Designing a minibinder for a Priestia DUF3231 family protein

The binder covers a broad, mostly helical surface of a DUF3231 family protein from Priestia. Phenylalanines, methionines, leucines and isoleucines make much of this surface oily, with acidic residues scattered among them. The binder, 89 residues long, lays two helices across it.

The target sequence, possibly one domain of the protein: MHKEAPKLYDNGFDIMFVRLIKEISIGIHTLNLTMSYRKDLREIFRELSIVTQKYFDFCTEYLIERGLIPKSPFVDPIKSVEFVKDASYLGVLNPIKGKRPLNTVEMAHIYHAIESNMMGMQMIFGFAQCAENKEVGKFFSKGGELAKRMIKELGNFF

The starting design: SKKREKERERYKKYLELKLKFARKFKKNLDKNIKKAEVLIKEYDDDDDDDDDDDDAHRRLLKRLLVHFKKRKEKLKEFEDEAIERLKKQ

Predicted complex (target, then binder):
Amino acid sequence: MHKEAPKLYDNGFDIMFVRLIKEISIGIHTLNLTMSYRKDLREIFRELSIVTQKYFDFCTEYLIERGLIPKSPFVDPIKSVEFVKDASYLGVLNPIKGKRPLNTVEMAHIYHAIESNMMGMQMIFGFAQCAENKEVGKFFSKGGELAKRMIKELGNFF
Amino acid sequence: SKKREKERERYKKYLELKLKFARKFKKNLDKNIKKAEVLIKEYDDDDDDDDDDDDAHRRLLKRLLVHFKKRKEKLKEFEDEAIERLKKQ
């Protein structure tokens, strides 16, 4: 009994890539929040930003523990490393009905957020299948499921 | 050997998917850079008085713009690395 062929997948490279994507996405969610006048839309982008920050932090800590990235001097301390375990936080925003119609800019933001989450979900599930340990795999699997629910919630605006 | 060839083919498709995602994400980032630039220009063009809330928003937009542009260069680096890994396959 001996070693399998060397693995082709590189979890470090994949996590560095996800970290960069999440880092950029934090800024995009913030921009979208500042351009949203409906309260329920602002709440969704706030929640997306929080979730994205948690994934960024996990990726950052993973890389630091493995000596693949130095600590960033502008990474804010996060007091709680809790993952969003239940998409009901996003669902609570739905009870507010009778709001003004979405404007063209808000509709474009929702559409682009859906598209980004659909593509990101496929990539994240791929990382889950290739994860080198069970806890990393579970983390990305939960992220993929949450992305799926976010796509559904964002789609409810149309 | 046949199993190894099949796994290499899967990995190749995975890298191609990642590259396709990175390119599309970069296009979306460009759109957001443009949004921020337009909003900043609107603040600069307004003959506004000293509204502190508008000034804070303008500063946030400028920081976001710097953030986006800097990370766009890093995104190019990941694209190039993915391309290099594809060449090795």

All structures and changes in binding described here are computed, and none has been confirmed by measurement. Each variant makes substitutions in the best design so far, called the template, and is compared with it.

The first variant is F25W/D54I. Binder F25, in the first helix, rests on target I21 and I24, while D54, in the second, has no steady target contact. The pair is predicted to be advantageous and becomes the template. The pose shifts, and W25 reaches target M119 as well, while I54 stays clear of the target. The larger ring may cover the oily surface better, but neither substitution is tested alone.

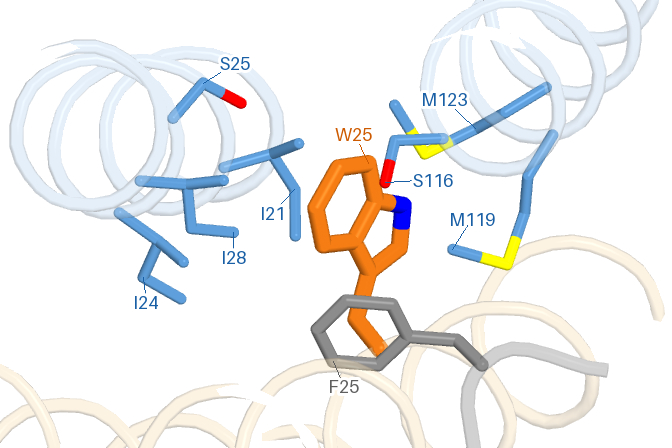
F25W near target I21, I24 and M119, with the old side chain gray, the new one orange and target residues blue. Here and below, any dashes link polar atoms that lie close in one sampled model; the text counts only contacts that most of the models share.

L17I alters a first-helix leucine lying against target G126 and F127. It is predicted to be damaging, so the template stays. I17 has no steady contact, probably because a side chain that branches nearer the backbone cannot fill the same space.

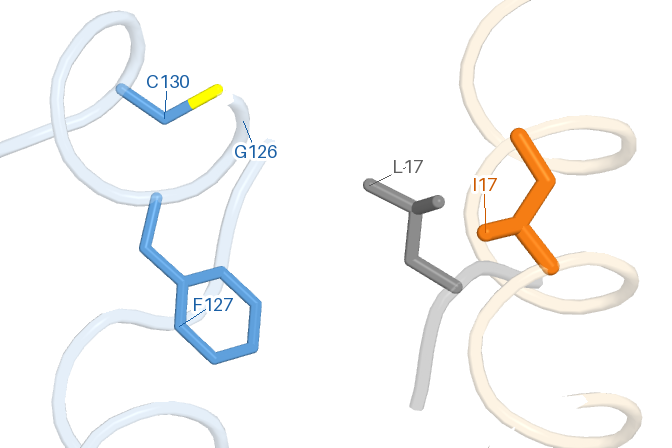
L17I beside target G126, F127 and C130.

In Y43L/R71E, binder Y43 has no steady partner, whereas R71, in the second helix, lies along target L20 and I24 and forms salt bridges with target E23 and D76. The prediction is severely damaging. L43 gains no contact, and E71 brings a negative charge close to target E23. Exchanging attraction for repulsion is the likely cause.

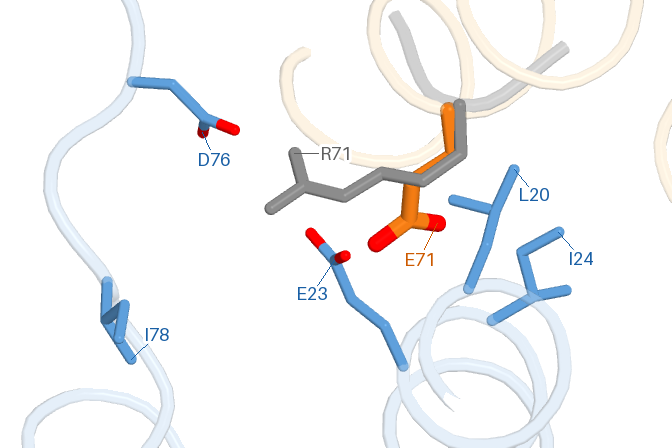
R71E among target L20, E23, I24 and D76.

L60A shortens a second-helix residue that touches target T30, D86 and L90. This is predicted to be damaging and is not kept. A60 only grazes target I78, and nearby binder L64 and H67 also lose contacts, suggesting that the leucine's bulk helps seat the helix.

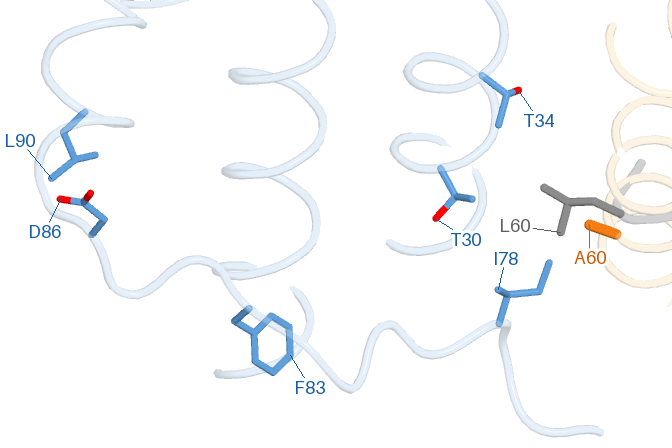
L60A with target T30, I78, D86 and L90.

Next comes K18I/F21Y/A56K. Binder K18 lies on target F13 and F17, binder F21 meets target M119, Q122 and M123, and binder A56 skims target L90 and L93. Together the substitutions are predicted to be advantageous, and all enter the template. I18 adds target F127, Y21 trades target Q122 for F17, and K56 remains peripheral. An uncharged isoleucine plausibly suits a cluster of phenylalanines better than lysine, though the credit cannot be divided.

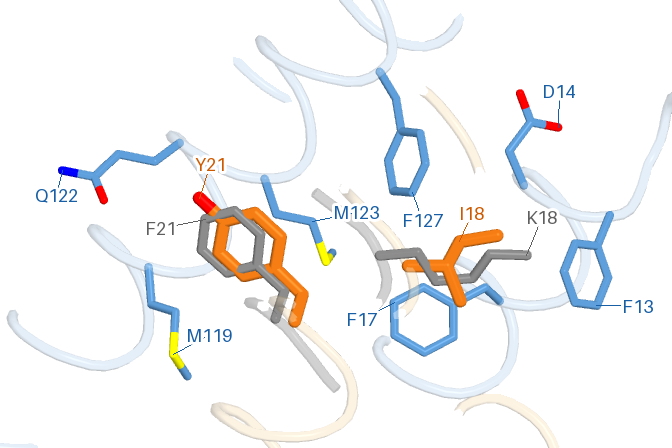
F21Y and K18I against target F13, F17, M119, M123 and F127.

A22D puts an acid where a first-helix alanine touches target F17. It is predicted to be tolerated, with no clear change, and the template keeps alanine. D22 still meets that ring, so the contact may be exposed enough for the charge to stay in water.

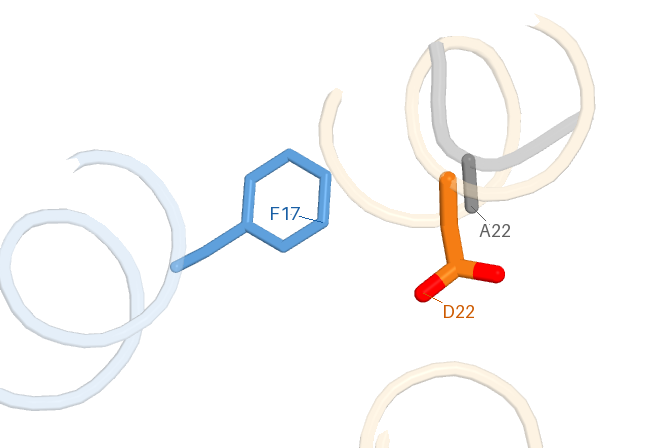
A22D next to target F17.

Y21F/F68L changes both helices. Binder Y21 contacts target F17, M119 and M123, and binder F68 covers target G27 and I28. The combination is predicted to be severely damaging. F21 keeps the tyrosine's partners and adds target Q122, but L68 loses target I28. The contacts point toward position 68, although the missing hydroxyl at 21 could also matter.

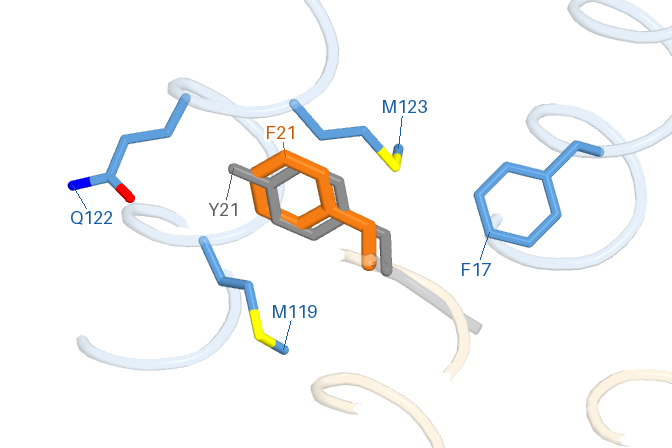
Y21F with target F17, M119, Q122 and M123.

Y14E/K35N/R85Y touches widely separated sites. Binder Y14 lies on target D14 and F127. Binder K35 rests on target L31 and M35 and hydrogen-bonds to target N32 and H109, while binder R85 meets target L8 and F13. This variant is predicted to be severely damaging, and the model cannot place it with confidence, so its contacts are unknown. Repulsion between E14 and target D14 is one possibility, and N35 may be too short to replace the lysine's bonds.

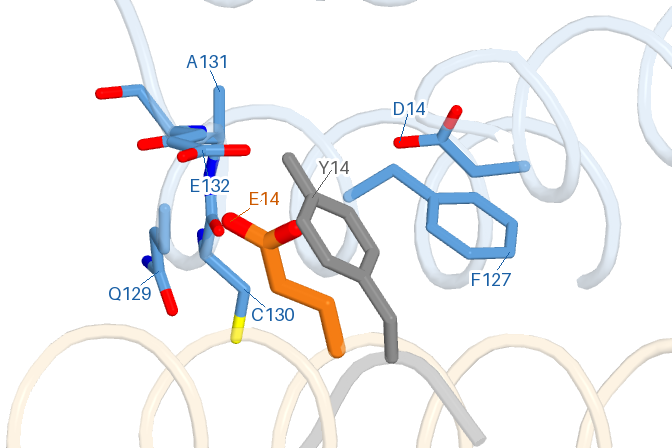
Y14E near target D14, F127 and E132, with the variant laid onto the earlier design's pose.

In E7R/Y21L/L75M, binder E7 only brushes target E132, binder Y21 sits on target F17, M119 and M123, and binder L75 lies against target F17, L20 and I24. The computed effect is damaging, and the template stands. R7 forms no salt bridge, L21 loses target M119, and M75 loses target I24. Thinner hydrophobic packing at either of the latter positions could be responsible.

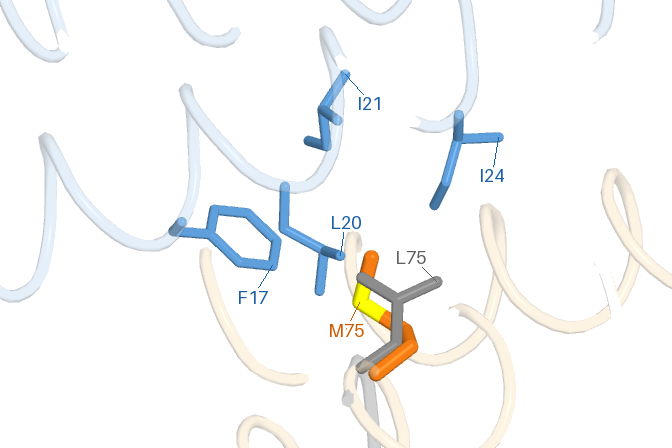
L75M beside target F17, L20 and I24.

L60M returns to a leucine that now rests on target F83, A87 and L90. Methionine is predicted to be tolerated, bringing no clear gain, and is not adopted. M60 keeps target L90 and otherwise shifts to T34. Given the alanine result, this site seems to need a medium-sized hydrophobic side chain more than one exact shape.

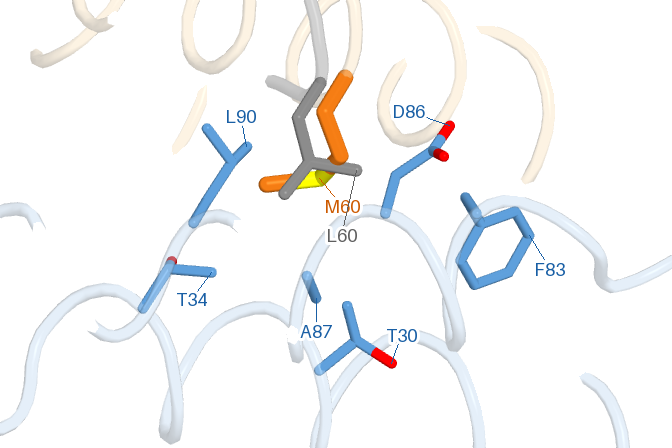
L60M among target T34, F83, A87 and L90.

L29Q/F68Y adds polarity where binder L29 touches target I24 and binder F68 covers target G27 and I28. The pair is predicted to be severely damaging. Q29 still meets target I24, and Y68 hydrogen-bonds to the backbone of target G27 and I28. However, the pose shifts, binder H57 loses its bond to target T34, and binder L64 slips off target G27 and T30. Accommodating the hydroxyl may displace the helix, though glutamine on an oily patch could contribute.

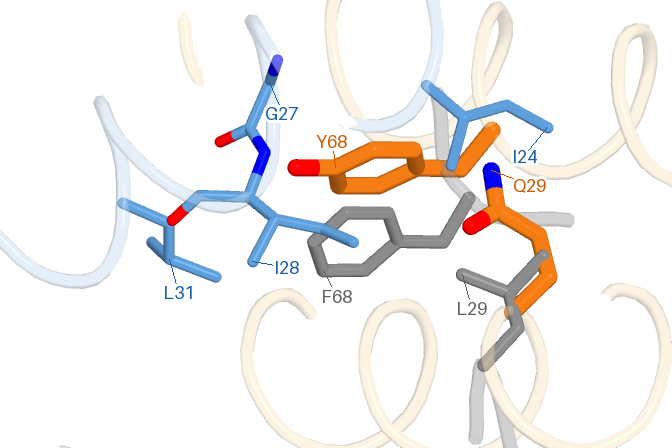
F68Y and L29Q with target I24, G27, I28 and L31.

K56M/R71F replaces two positive residues: K56, which scarcely reaches target L90, and R71, which lies on target L20 and I24 and pairs with target E23. It is predicted to be damaging. M56 settles onto target L90, but F71 gives up target L20 and the salt bridge, and binder H67 loses hold of target E23. The added hydrophobicity apparently does not repay those losses.

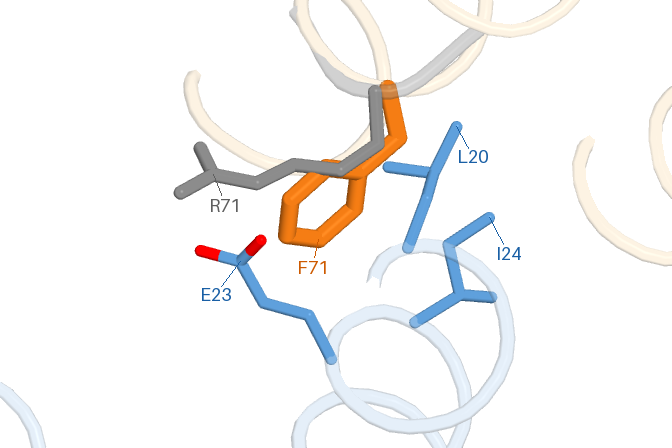
R71F beside target L20, E23 and I24.

In R10M/R63A/F78L, binder R10 touches target C130 and E132, and binder R63 rests on target F83 while forming a salt bridge with target D86. Binder F78 spans target F13, M16, F17 and L20. The prediction is damaging, so none is retained. M10 loses target E132, A63 has no steady contact, and L78 no longer reaches target M16. Any of these losses might explain the result.

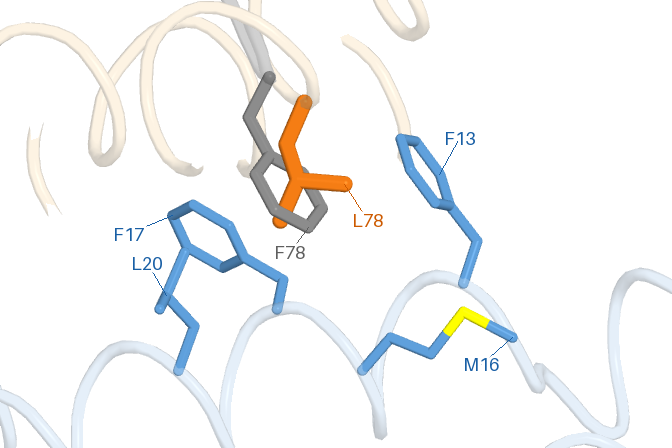
F78L against target F13, M16, F17 and L20.

Y14R changes only the first-helix tyrosine lying on target D14 and F127. It is predicted to be advantageous and joins the template. R14 leaves target F127 but forms a salt bridge with target D14, hydrogen-bonds to the backbone of target C130 and touches target E132. A long, positive side chain seems well matched to this acidic corner, consistent with the poor showing of the variant containing Y14E.

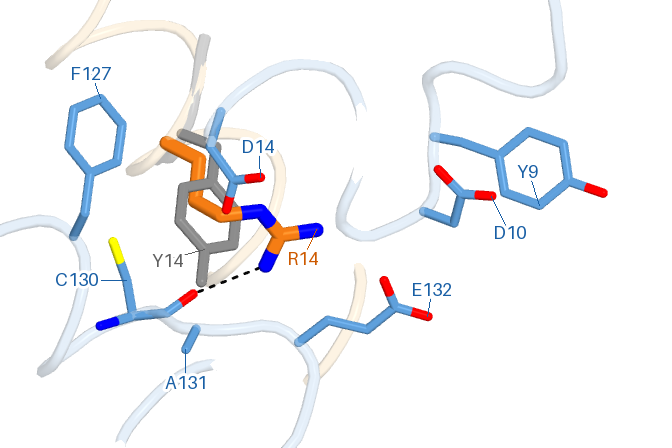
Y14R among target D14, F127, C130 and E132.

F68L now alters the ring over target G27 and I28 on its own. The substitution is predicted to be damaging, and phenylalanine stays. L68 makes only glancing contact with target I24, G27 and I28. Glycine leaves a shallow opening on a helix, which a flat ring probably fills better than leucine does.

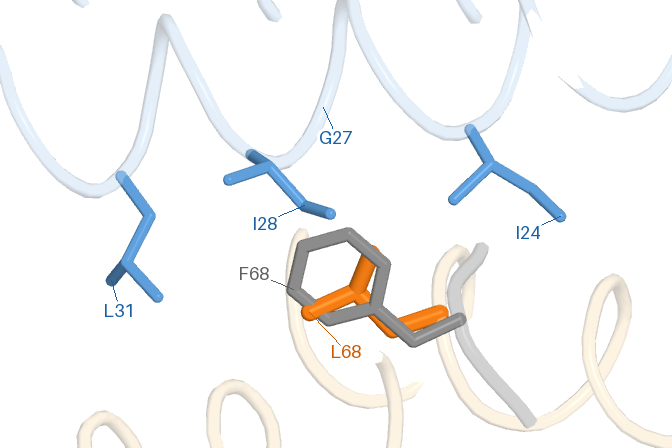
F68L over target I24, G27 and I28.

L17Y/Y21M/R71H revisits binder L17 on target G126 and F127, binder Y21 on target F17, M119 and M123, and binder R71 on target L20, I24 and E23. The set is predicted to be severely damaging. Y17 gains hydrogen bonds to the backbone of target Q122 and M123, but M21 loses target M119, and H71 loses target L20 and the salt bridge to E23. These losses echo earlier variants and may outweigh the new bonds, leaving the effect of Y17 itself unresolved.

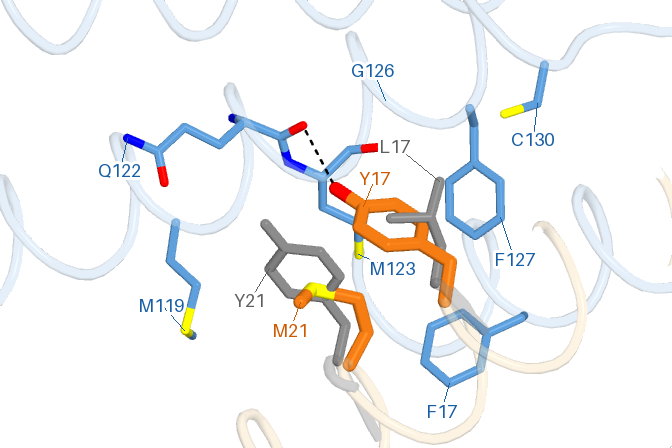
L17Y and Y21M near target F17, M119, Q122, M123, G126 and F127.

I54Y/F68K changes binder I54, which has no steady contact, and the ring covering target G27 and I28. Its predicted effect is severely damaging. Y54 also finds no partner, while K68 leaves both target residues and only skims target L31. A charged, flexible chain is probably a poor replacement on this nonpolar patch.

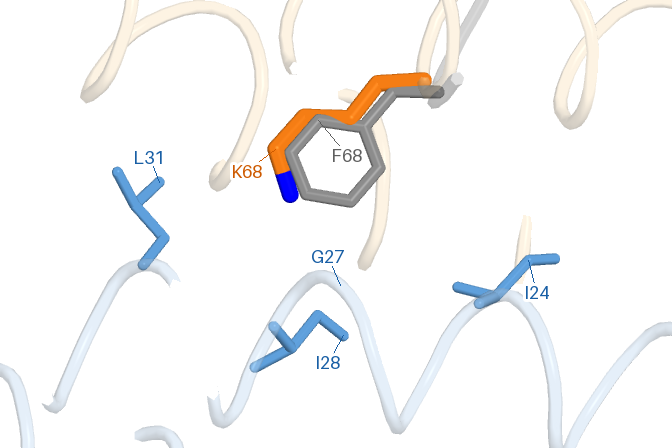
F68K with target G27, I28 and L31.

In L39Y/L60Y/H67I, binder L39 touches target M35, and binder L60 rests on target F83, A87 and L90. Binder H67 meets target F83 and E23, hydrogen-bonding to the latter's backbone. The variant is predicted to be damaging and is set aside. Y39 keeps its partner, Y60 exchanges target A87 and L90 for T30, and I67 has no steady contact. An oversized residue at 60 or the lost bond at 67 could account for this.

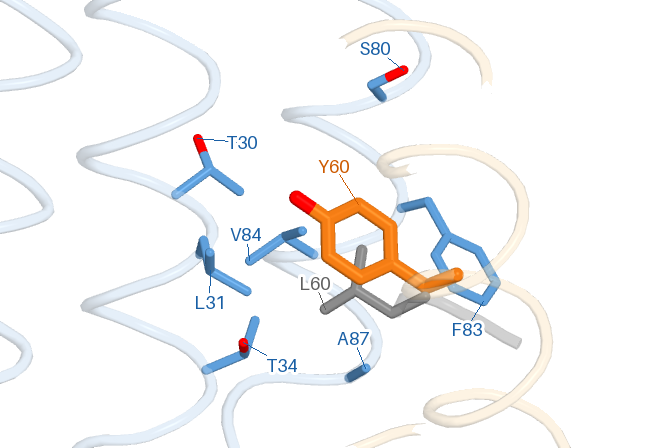
L60Y among target T30, F83 and A87.

The best design overall carries Y14R/K18I/F21Y/F25W/D54I/A56K. It is predicted to bind far better than the starting design, and its interface is modelled with confidence.

The final sequence: SKKREKERERYKKRLELILKYARKWKKNLDKNIKKAEVLIKEYDDDDDDDDDDIDKHRRLLKRLLVHFKKRKEKLKEFEDEAIERLKKQ

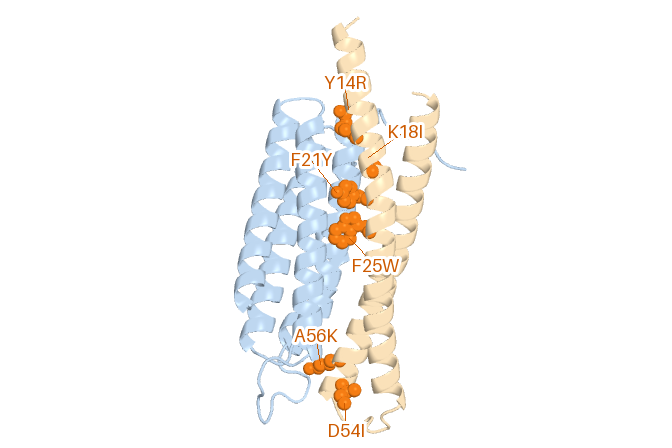
The whole final complex, with the target pale blue, the binder pale orange and side chains that differ from the start as orange spheres.

For this target, the predictions favor well-fitted hydrophobic side chains flanked by positive charges. Single substitutions give the clearest guidance: phenylalanine at binder position 68 over target G27 and I28, leucine at 17 against target G126 and F127, leucine or methionine at 60 near target L90, and arginine at 14 beside target D14.

Combined substitutions suggest keeping binder R71 paired with target E23, and I18, Y21 and W25 on the oily stretch formed by target F13, F17, I21, M119 and M123. Binder K35, R63, H67, L75 and F78 also carry contacts worth preserving, though none is tested alone. Positions 54 and 56 contribute little direct contact, and 22 tolerates an acid.

The predictions argue against acids facing target D14 or E23, isoleucine at binder position 17, alanine at 60, and smaller or more polar replacements for binder F68. Extra hydrogen bonds offer no assurance of better predicted binding when established packing or a salt bridge is lost along the way.